# An antibody Fv against the helix and strand surface of UPF0235 protein C4532_01160

The covered surface of the bacterial UPF0235 protein C4532_01160 ran from a charged helical patch, across exposed strands, to a loop near the N-terminus. The Fv's light chain sat over the helices, and its heavy chain mainly over the strands and neighbouring loops. Nothing here was measured: the structures were predicted, and every binding outcome was inferred from them.

Target: MAYLQGTEQGTVVNVRVQPRSSVNGVAGVADDCLKVRVNAPPIEGAANEACRELLAKAFGIGKARVEILSGSKSRTKRILLKNLDEGTASDRIARLLQEYRPKR

Starting Fv: VH: EVQLVESGGGLVQPGGSLRLSCAASGFTISSYDMHWVRQAPGKGLEWLGEIIPSYGKADYADSVKGRFTISADTSKNTAYLQMNSLRAEDTAVYYCARYYLGRNGISIGYWGQGTLVTVSS VL: DIQMTQSPSSLSASVGDRVTITCRASQDISDFLAWYQQKPGKAPKLLIYSATSLASGVPSRFSGSGSGTDFTLTISSLQPEDFATYYCQQDYDLPYTFGQGTKVEIK

Modelled complex:
């Protein structure tokens, strides 16, 4: 699945955001998107900031390196992880998805 | 060798405009965020903004938002700071900068020599 | 915005002294902290990135420690070329912000 793409300036990730969740976390992969849940209202600024913070922690980078390229007003977003190569991004998220507790 | 050379500083009246240039060599600016930082005489450092050249996306500090514009011309390997509606408090040395890429992370680590902008009536 | 507070604002020291400068962030910034040295009329020079990592070409007498909100720069044996102003900077979130600086002067 091509939810990650390496570029000159880092890795672009396609993200689908589920707001109003009781937890913040990576919630799997679906429809060529990384699914994330955020404990934030579905107000553009709040959900975007919660998403940026979640991805910063998930990929081990500063929040300033998480740049929303498109989809600021959408649950589906293209997000640049600045100066993080695709291999490293893939390894980090694969490890995180293996650690995700399956409650389904 | 990574080098950044600022130019375009000088004396300007309040309300005036000035365009600074940051000529880069030893790397391609399309691969790196370019930053602007200023330092008023005898004062500390203030981050002004950045541009992601491949996407043309810039972010600004509140102190300059709406008055300053950061742009890049990747064909000339040069970043720009367009300063409009200048005020006396904009008097400073202006630096452009680029990330240092270390094994354990990144931080701003390559700086130009700076160019002085004096805003005085 | 994340506020960075350095202590002390200035200090006087002799060559050979151990010098310690602290920096406090207004929120948890993990290890996204850099230290810079600046001499009069010169651009800042990166010393430490990621709170503890030495930048290329920086002498080993410089070291950084801390994470979260409290950080320290240490110069183990001060040299004549180390008299300068030192700044911490968080690079966790935009806008990037600097401490107010610590001037290290000859005693």
């Amino acid at each position: 699945m091509a939810y990650l793409q390496g570029t000159e300036q880092g890795t672009v990730v396609n993200v689908r955001v589920q707001p109003r969740s009781s937890v913040n976390g990576v919630a799997g992969v679906a429809d060529d998107c990384l699914k994330v849940r955020v404990n934030a209202p579905p107000i553009e600024g709040a959900a975007n900031e919660a998403c940026r913070e979640l991805l910063a922690k998930a990929f081990g980078i500063g929040k300033a390196r998480v740049e929303i390229l498109s989809g600021s007003k959408s649950r589906t977003k293209r997000i640049l992880l600045k100066n993080l190569d695709e291999g490293t991004a893939s390894d980090r998220i694969a490890r995180l998805l293996q650690e995700y507790r399956p409650k389904r | 060798e990574v080098q950044l050379v600022e130019s375009g500083g000088g004396l300007v009246q309040p309300g005036g405009s000035l365009r600074l240039s940051c000529a880069a060599s030893g790397f391609t600016i399309s691969s790196y965020d370019m930053h602007w930082v200023r330092q008023a005489p005898g004062k500390g450092l203030e981050w002004l903004g950045e541009i992601i050249p491949s996407y043309g996306k810039a972010d600004y500090a509140d102190s300059v938002k709406g008055r300053f514009t950061i742009s890049a011309d990747t064909s000339k390997n040069t970043a720009y700071l367009q300063m409009n509606s200048l005020r006396a408090e904009d008097t400073a040395v202006y630096y452009c900068a680029r990330y240092y890429l270390g094994r354990n992370g990144i931080s701003i680590g390559y700086w130009g020599q700076g160019t002085l902008v004096t805003v005085s009536s | 915005d994340i506020q960075m507070t350095q202590s002390p604002s200035s200090l006087s020291a002799s060559v050979g002294d151990r010098v310690t400068i602290t920096c406090r962030a207004s929120q948890d910034i993990s290890d996204f902290l850099a230290w810079y040295q600046q001499k009069p009329g010169k651009a800042p020079k990166l010393l430490i990135y990621s709170a503890t990592s030495l930048a290329s070409g920086v002498p080993s007498r410089f070291s950084g420690s801390g994470s979260g909100t409290d950080f320290t720069l240490t110069i183990s044996s001060l040299q004549p070329e180390d008299f300068a102003t030192y700044y911490c900077q968080q690079d966790y979130d935009l806008p990037y912000t600097f401490g107010q600086g610590t001037k290290v002067e000859i005693k």

Numbering is sequential along each chain. Each mutant was compared with the parent sequence, meaning the best design up to that point.

## CDR-H2 and the strands

Heavy Y55S/light A55Q had a strongly negative predicted effect. Heavy Y55 had rested on the target's L69 and L80, whereas light A55 had no stable contact, and the mutant could not be placed with confidence. Serine covers little of a leucine patch, making the heavy swap the likelier cause.

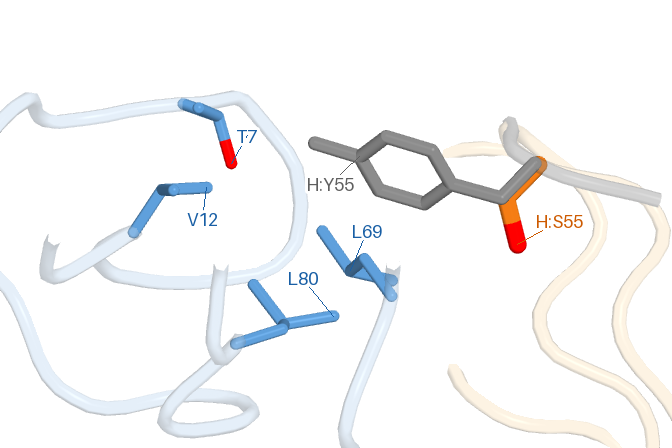
Heavy Y55S overlaid on the earlier pose by target T7, V12, L69 and L80, with the old side chain gray, the new one orange and target residues blue. Throughout, dashed lines are the polar contacts of just the one model drawn; the text counts only contacts that most of the models share.

Heavy Y55H/light Y96F ranked far worse, with no reliable pose. Histidine offered the target's leucines a smaller, more polar ring, while phenylalanine removed the hydroxyl from a tyrosine that had touched target A64. Either could have mattered.

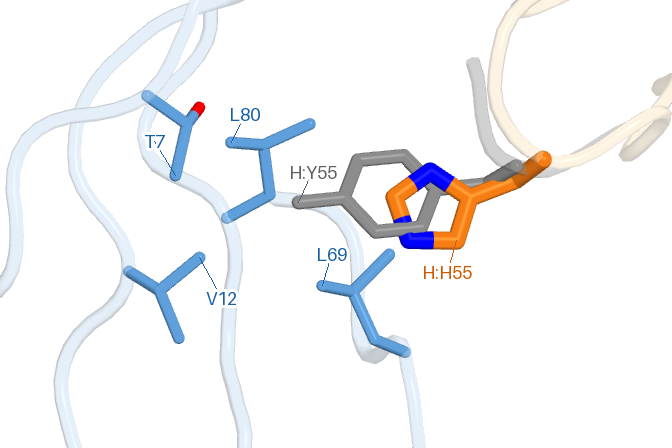
Heavy Y55H overlaid on the earlier pose, with target T7, V12, L69 and L80.

Heavy Y55F/K57E gave a large predicted loss and left the binding mode uncertain. Heavy K57 had formed a salt bridge with target E67, so glutamate would have put two acids together. Repulsion was plausible, although losing the tyrosine hydroxyl may also have hurt.

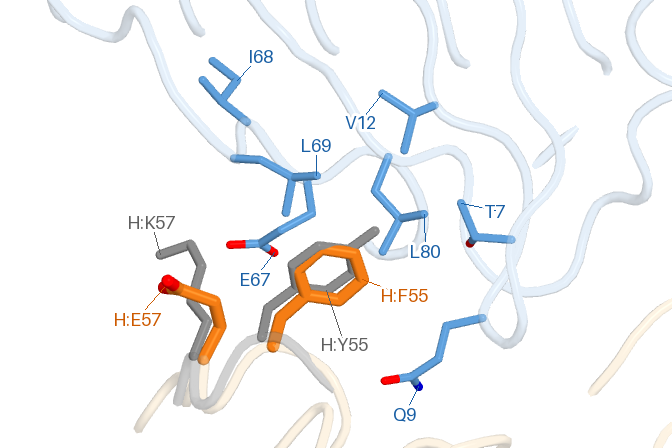
Heavy Y55F/K57E overlaid on the earlier pose, near target Q9, E67, L69 and L80.

## CDR-L3 and the loop near the N-terminus

On its own, light Y92Q ranked much worse. The tyrosine had lain against target G62 and K63, while its backbone hydrogen-bonded to the backbones of K63 and A64. Glutamine could in principle keep those bonds, yet no dependable pose emerged, suggesting that the ring helped seat the loop in this orientation.

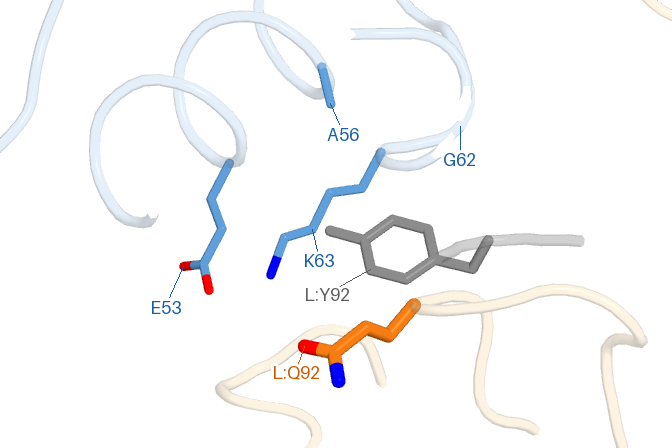
Light Y92Q beside target E53, A56, G62 and K63.

Heavy S54Y/light L94H brought a predicted gain and became the parent sequence. Heavy Y54 kept contact with target Q9 but gave up the serine's hydrogen bonds, and light H94 sat on target A64 as leucine had. Around Q9, heavy S30 gained a backbone hydrogen bond, heavy Y55 gained packing and heavy D33 lost its hydrogen bond. Heavy Y99 also bonded to target N83, and heavy D59 no longer crowded target E67. The benefit could have come from either swap or from these adjustments.

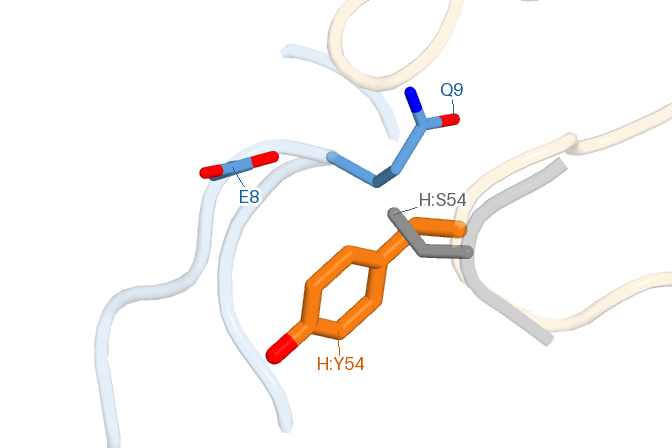
Heavy S54Y beside target E8 and Q9.

Heavy I29L/S31T left the ranking about level and was not kept. Position 29 made no lasting contact with either side chain. Threonine leaned on target E8, where serine had only grazed E8 and Q9, but the extra contact brought no evident benefit.

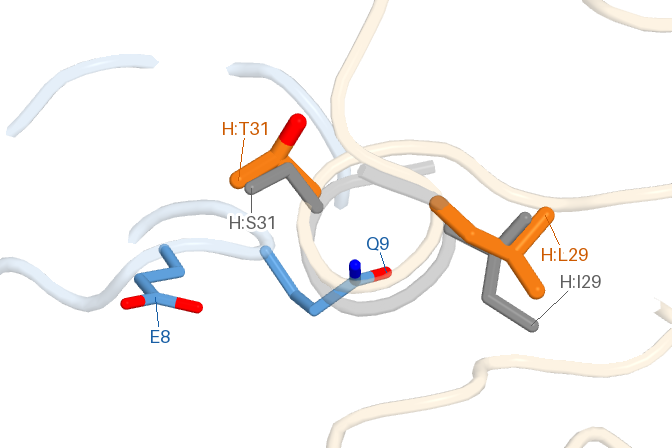
Heavy I29L/S31T near target E8 and Q9.

## Charged and aromatic contacts across both chains

For heavy S31K/K57W, the predicted effect was strongly negative. Lysine at heavy 31 might have reached target E8, but tryptophan at heavy 57 could not preserve the salt bridge to target E67 and added considerable bulk. With no trustworthy pose, the lost charge pair remained only a suspect.

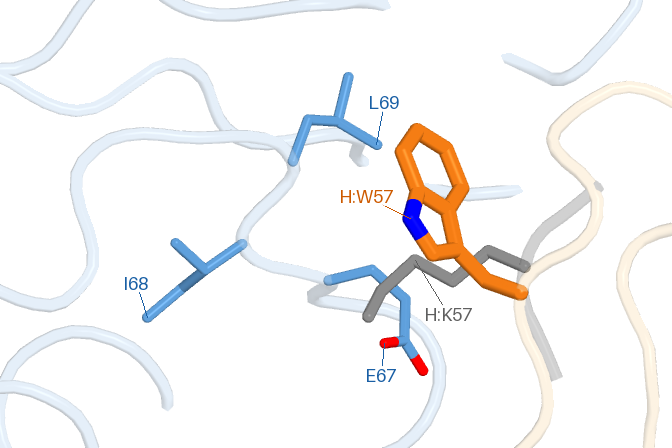
Heavy K57W beside target E67, I68 and L69.

Heavy Y54K/light F32Q ranked far below the parent sequence, and the model could not settle on a pose. Heavy Y54 had covered target Q9, and light F32 had covered target I61 and G62. Both flat rings became flexible polar chains, probably a poorer match for those loop surfaces.

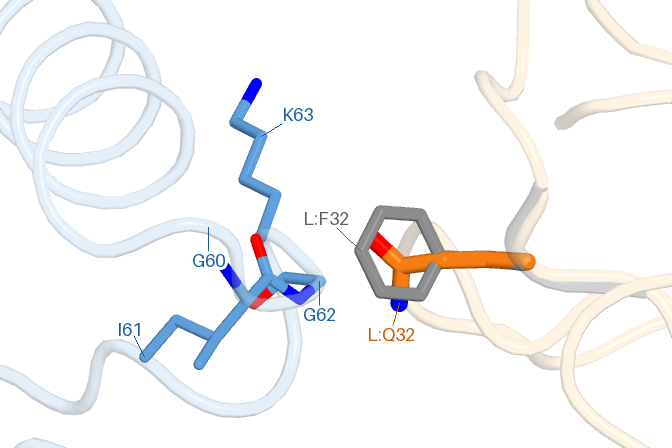
Light F32Q overlaid on the earlier pose, with target G60, I61, G62 and K63.

A large predicted loss followed heavy S30A/light D93S. Light D93 had made salt bridges to target R52 and K63, despite lying near the acidic E49. Serine held no stable contact there, heavy A30 lost the backbone hydrogen bond to target Q9, and the pose shifted. Removing an acid from a basic patch seemed the likelier cause, though it was not tested alone.

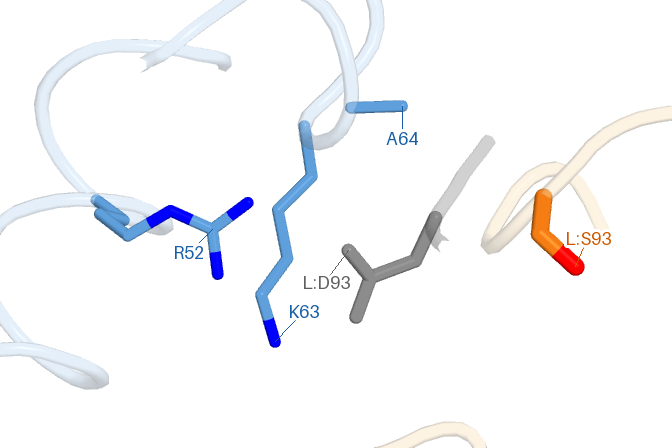
Light D93S beside target R52, K63 and A64.

Heavy I106W/light Y92T produced no clear predicted change, and the parent sequence stayed. The Fv took a different pose. Heavy I106 had touched target R65 and N83, whereas tryptophan lay on G60 and I61 and hydrogen-bonded to the I61 backbone. Light T92 only brushed target K63, so the new contacts may have compensated for the missing tyrosine.

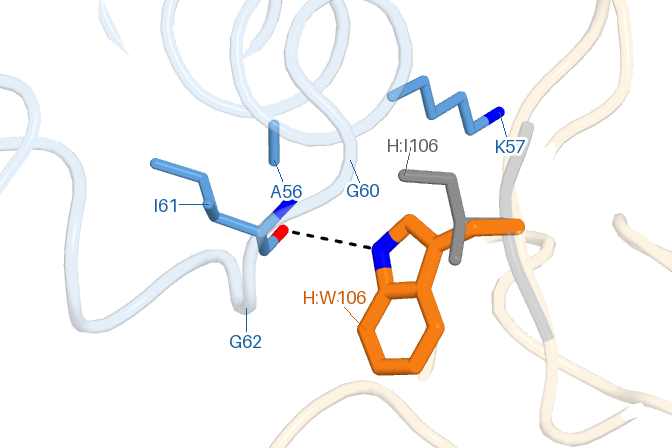
Heavy I106W near target G60, I61 and G62, with the old binder overlaid on the new pose.

## CDR-H1 and its neighbours around Q9 and K82

Heavy S30N/light A55Q ranked better, and both swaps were carried forward. Asparagine kept the backbone hydrogen bond to target Q9, and light Q55, like alanine, had no persistent contact. The contacts did not explain the gain. Tolerance of light A55Q here did point toward heavy Y55S as the problem in the earlier pairing.

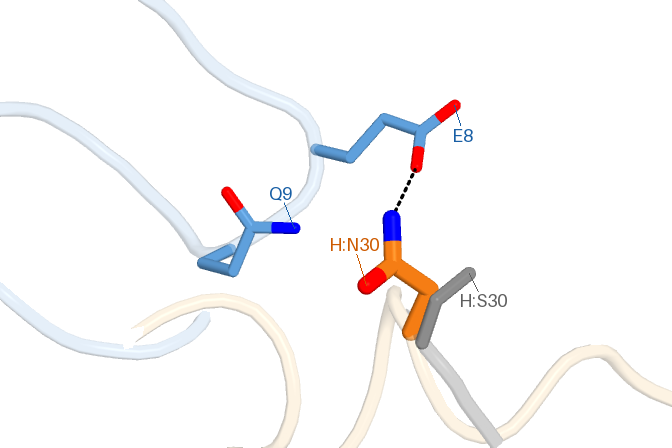
Heavy S30N beside target E8 and Q9.

Heavy D33Y/light F32R came with a large predicted loss. Heavy Y33 gave up the salt bridge to target K82 but touched Q9 and K82 and hydrogen-bonded to the backbones of Q9 and N83. Light R32 lost the phenylalanine's hold on target I61 and G62. Arginine may have suited that nonpolar spot poorly, and the new heavy-chain bonds did not rescue the mutant.

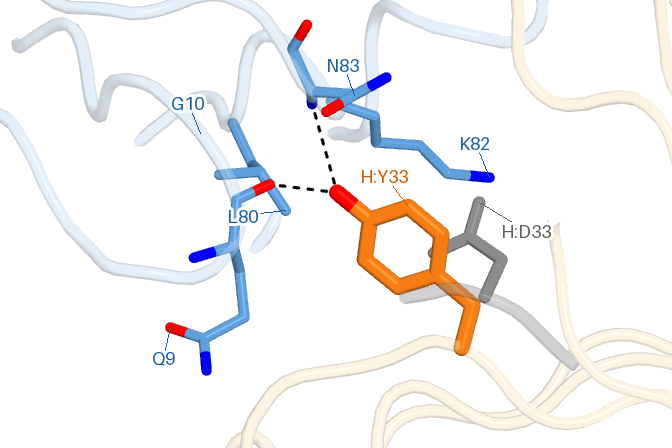
Heavy D33Y among target Q9, G10, L80, K82 and N83.

The predicted effect of heavy Y55F/light Y96I was sharply negative. Heavy F55 stayed on target L69 and L80, exchanging contact with Q9 for T7 and V12, and heavy N30 lost its bond to Q9. Light I96 no longer held target A64. Because the leucine patch stayed covered, the loss may have reflected the missing light-chain ring or the rearrangement around Q9.

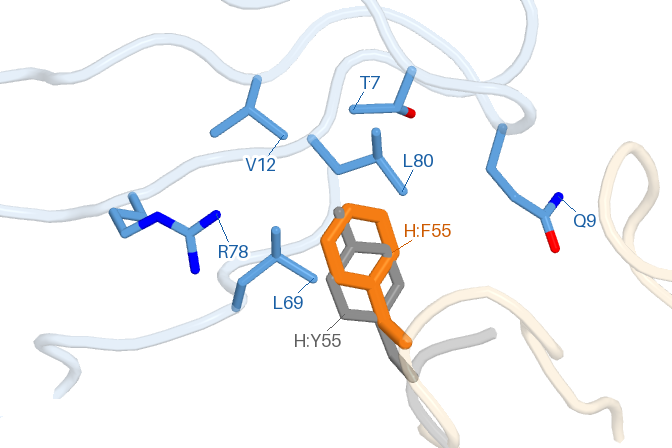
Heavy Y55F with target T7, Q9, V12, L69, R78 and L80.

Heavy D33A gave a predicted gain by itself and joined the parent sequence. Alanine abandoned the salt bridge and scarcely reached target K82, while heavy L101 gained packing on target N83. Heavy E50 still paired with K82, so the aspartate may have cost more to strip of water than its charge pair returned. A small side chain may also have let CDR-H3 settle closer.

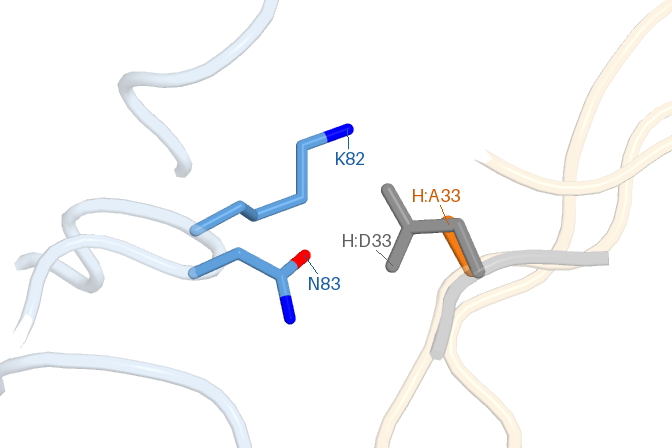
Heavy D33A beside target K82 and N83.

Heavy S31P/Y54D ranked much worse. Proline only skimmed target N83, to which heavy S31 had by then formed a backbone hydrogen bond. Heavy D54 replaced ring packing on target Q9 with a backbone hydrogen bond. The pose shifted, breaking the heavy N30 bond to Q9 and the heavy E50 salt bridge to target K82. Proline's rigidity or a new acid near target E8 could have been responsible.

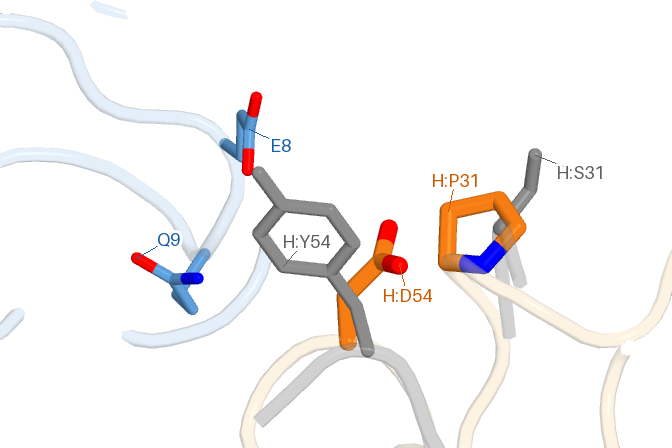
Heavy S31P/Y54D near target E8 and Q9, with the old binder overlaid on the new pose.

## The aromatic rim and the turn at G62

Heavy Y55P/light Y92A led to a steep predicted loss, without a credible pose. Heavy Y55 had spanned target Q9, L69 and L80. Light Y92, besides its contacts from G62 to A64, had been hydrogen-bonding to target E53. Removing both rings probably weakened both ends of the interface.

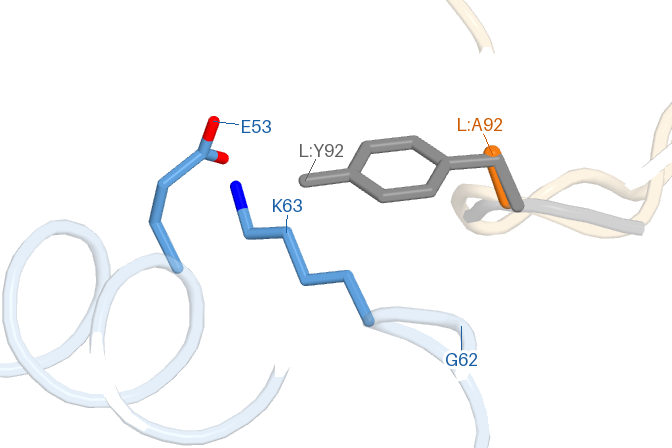
Light Y92A overlaid on the earlier pose, with target E53, G62 and K63.

With heavy L101W/light F32H, the ranking was far worse and the pose unresolved. Tryptophan may have been too bulky where leucine had met target N83, or histidine too polar for target I61 and G62.

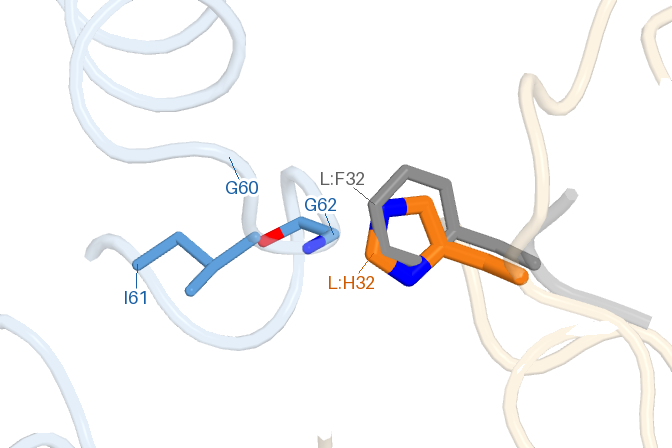
Light F32H beside target G60, I61 and G62.

Light D91N/Y96L had a large negative predicted effect. Position 91 only grazed target G62 before and after, but leucine lost the tyrosine's contact with target A64. The pose shifted, and heavy I106 left target N83. As with isoleucine, a shorter aliphatic chain at light 96 may have lacked the necessary reach.

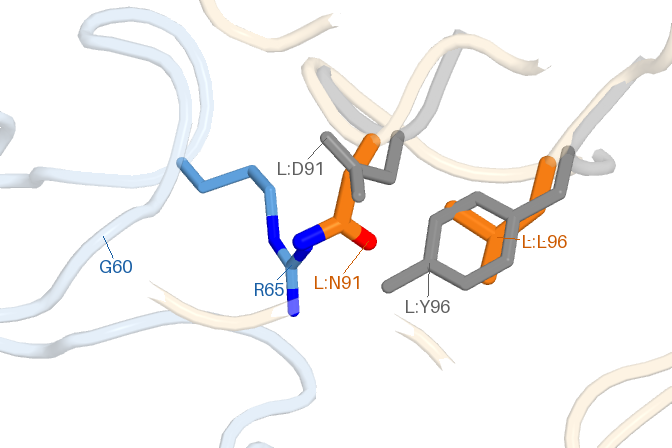
Light D91N/Y96L near target G60 and R65, with the old binder overlaid on the new pose.

## What this surface asks of a binder

The best design carried heavy S30N/D33A/S54Y and light A55Q/L94H. It ranked far better than the start and had a confidently predicted interface.

Best Fv: VH: EVQLVESGGGLVQPGGSLRLSCAASGFTINSYAMHWVRQAPGKGLEWLGEIIPYYGKADYADSVKGRFTISADTSKNTAYLQMNSLRAEDTAVYYCARYYLGRNGISIGYWGQGTLVTVSS VL: DIQMTQSPSSLSASVGDRVTITCRASQDISDFLAWYQQKPGKAPKLLIYSATSLQSGVPSRFSGSGSGTDFTLTISSLQPEDFATYYCQQDYDHPYTFGQGTKVEIK

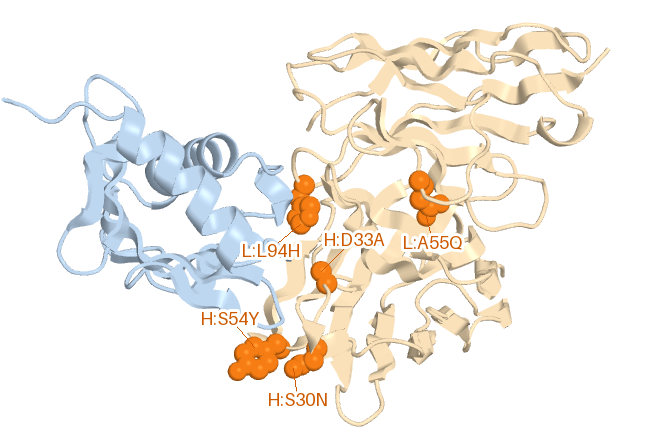
The final complex, with the target pale blue, the binder pale orange and side chains that differ from the start as orange spheres.

The predictions favor aromatic cover on both sides: tyrosine at heavy 55 over target L69 and L80, phenylalanine at light 32 over I61 and G62, and tyrosines at light 92 and 96 along G62 to A64. Light Y92 had the most direct support, and was replaced without loss only alongside heavy I106W in another pose. The others were changed only in pairs, so their individual roles remain inferred.

The favored designs kept opposite charges at three sites: heavy K57 with target E67, heavy E50 with target K82, and light D93 with target R52 and K63. An additional acid for K82 was unnecessary, since alanine ranked better at heavy 33. Heavy N30 and Y54 at target Q9, and light H94 at target A64, arrived in paired gains, while aliphatic heavy I52, L101 and I106 filled in around target L80 and N83.

The predictions argue against trading those rings for small or polar side chains, removing the charge at heavy 57 or light 93, or placing proline in the contacting loops. Added hydrogen bonds and salt bridges alone were a poor guide to ranking on this surface.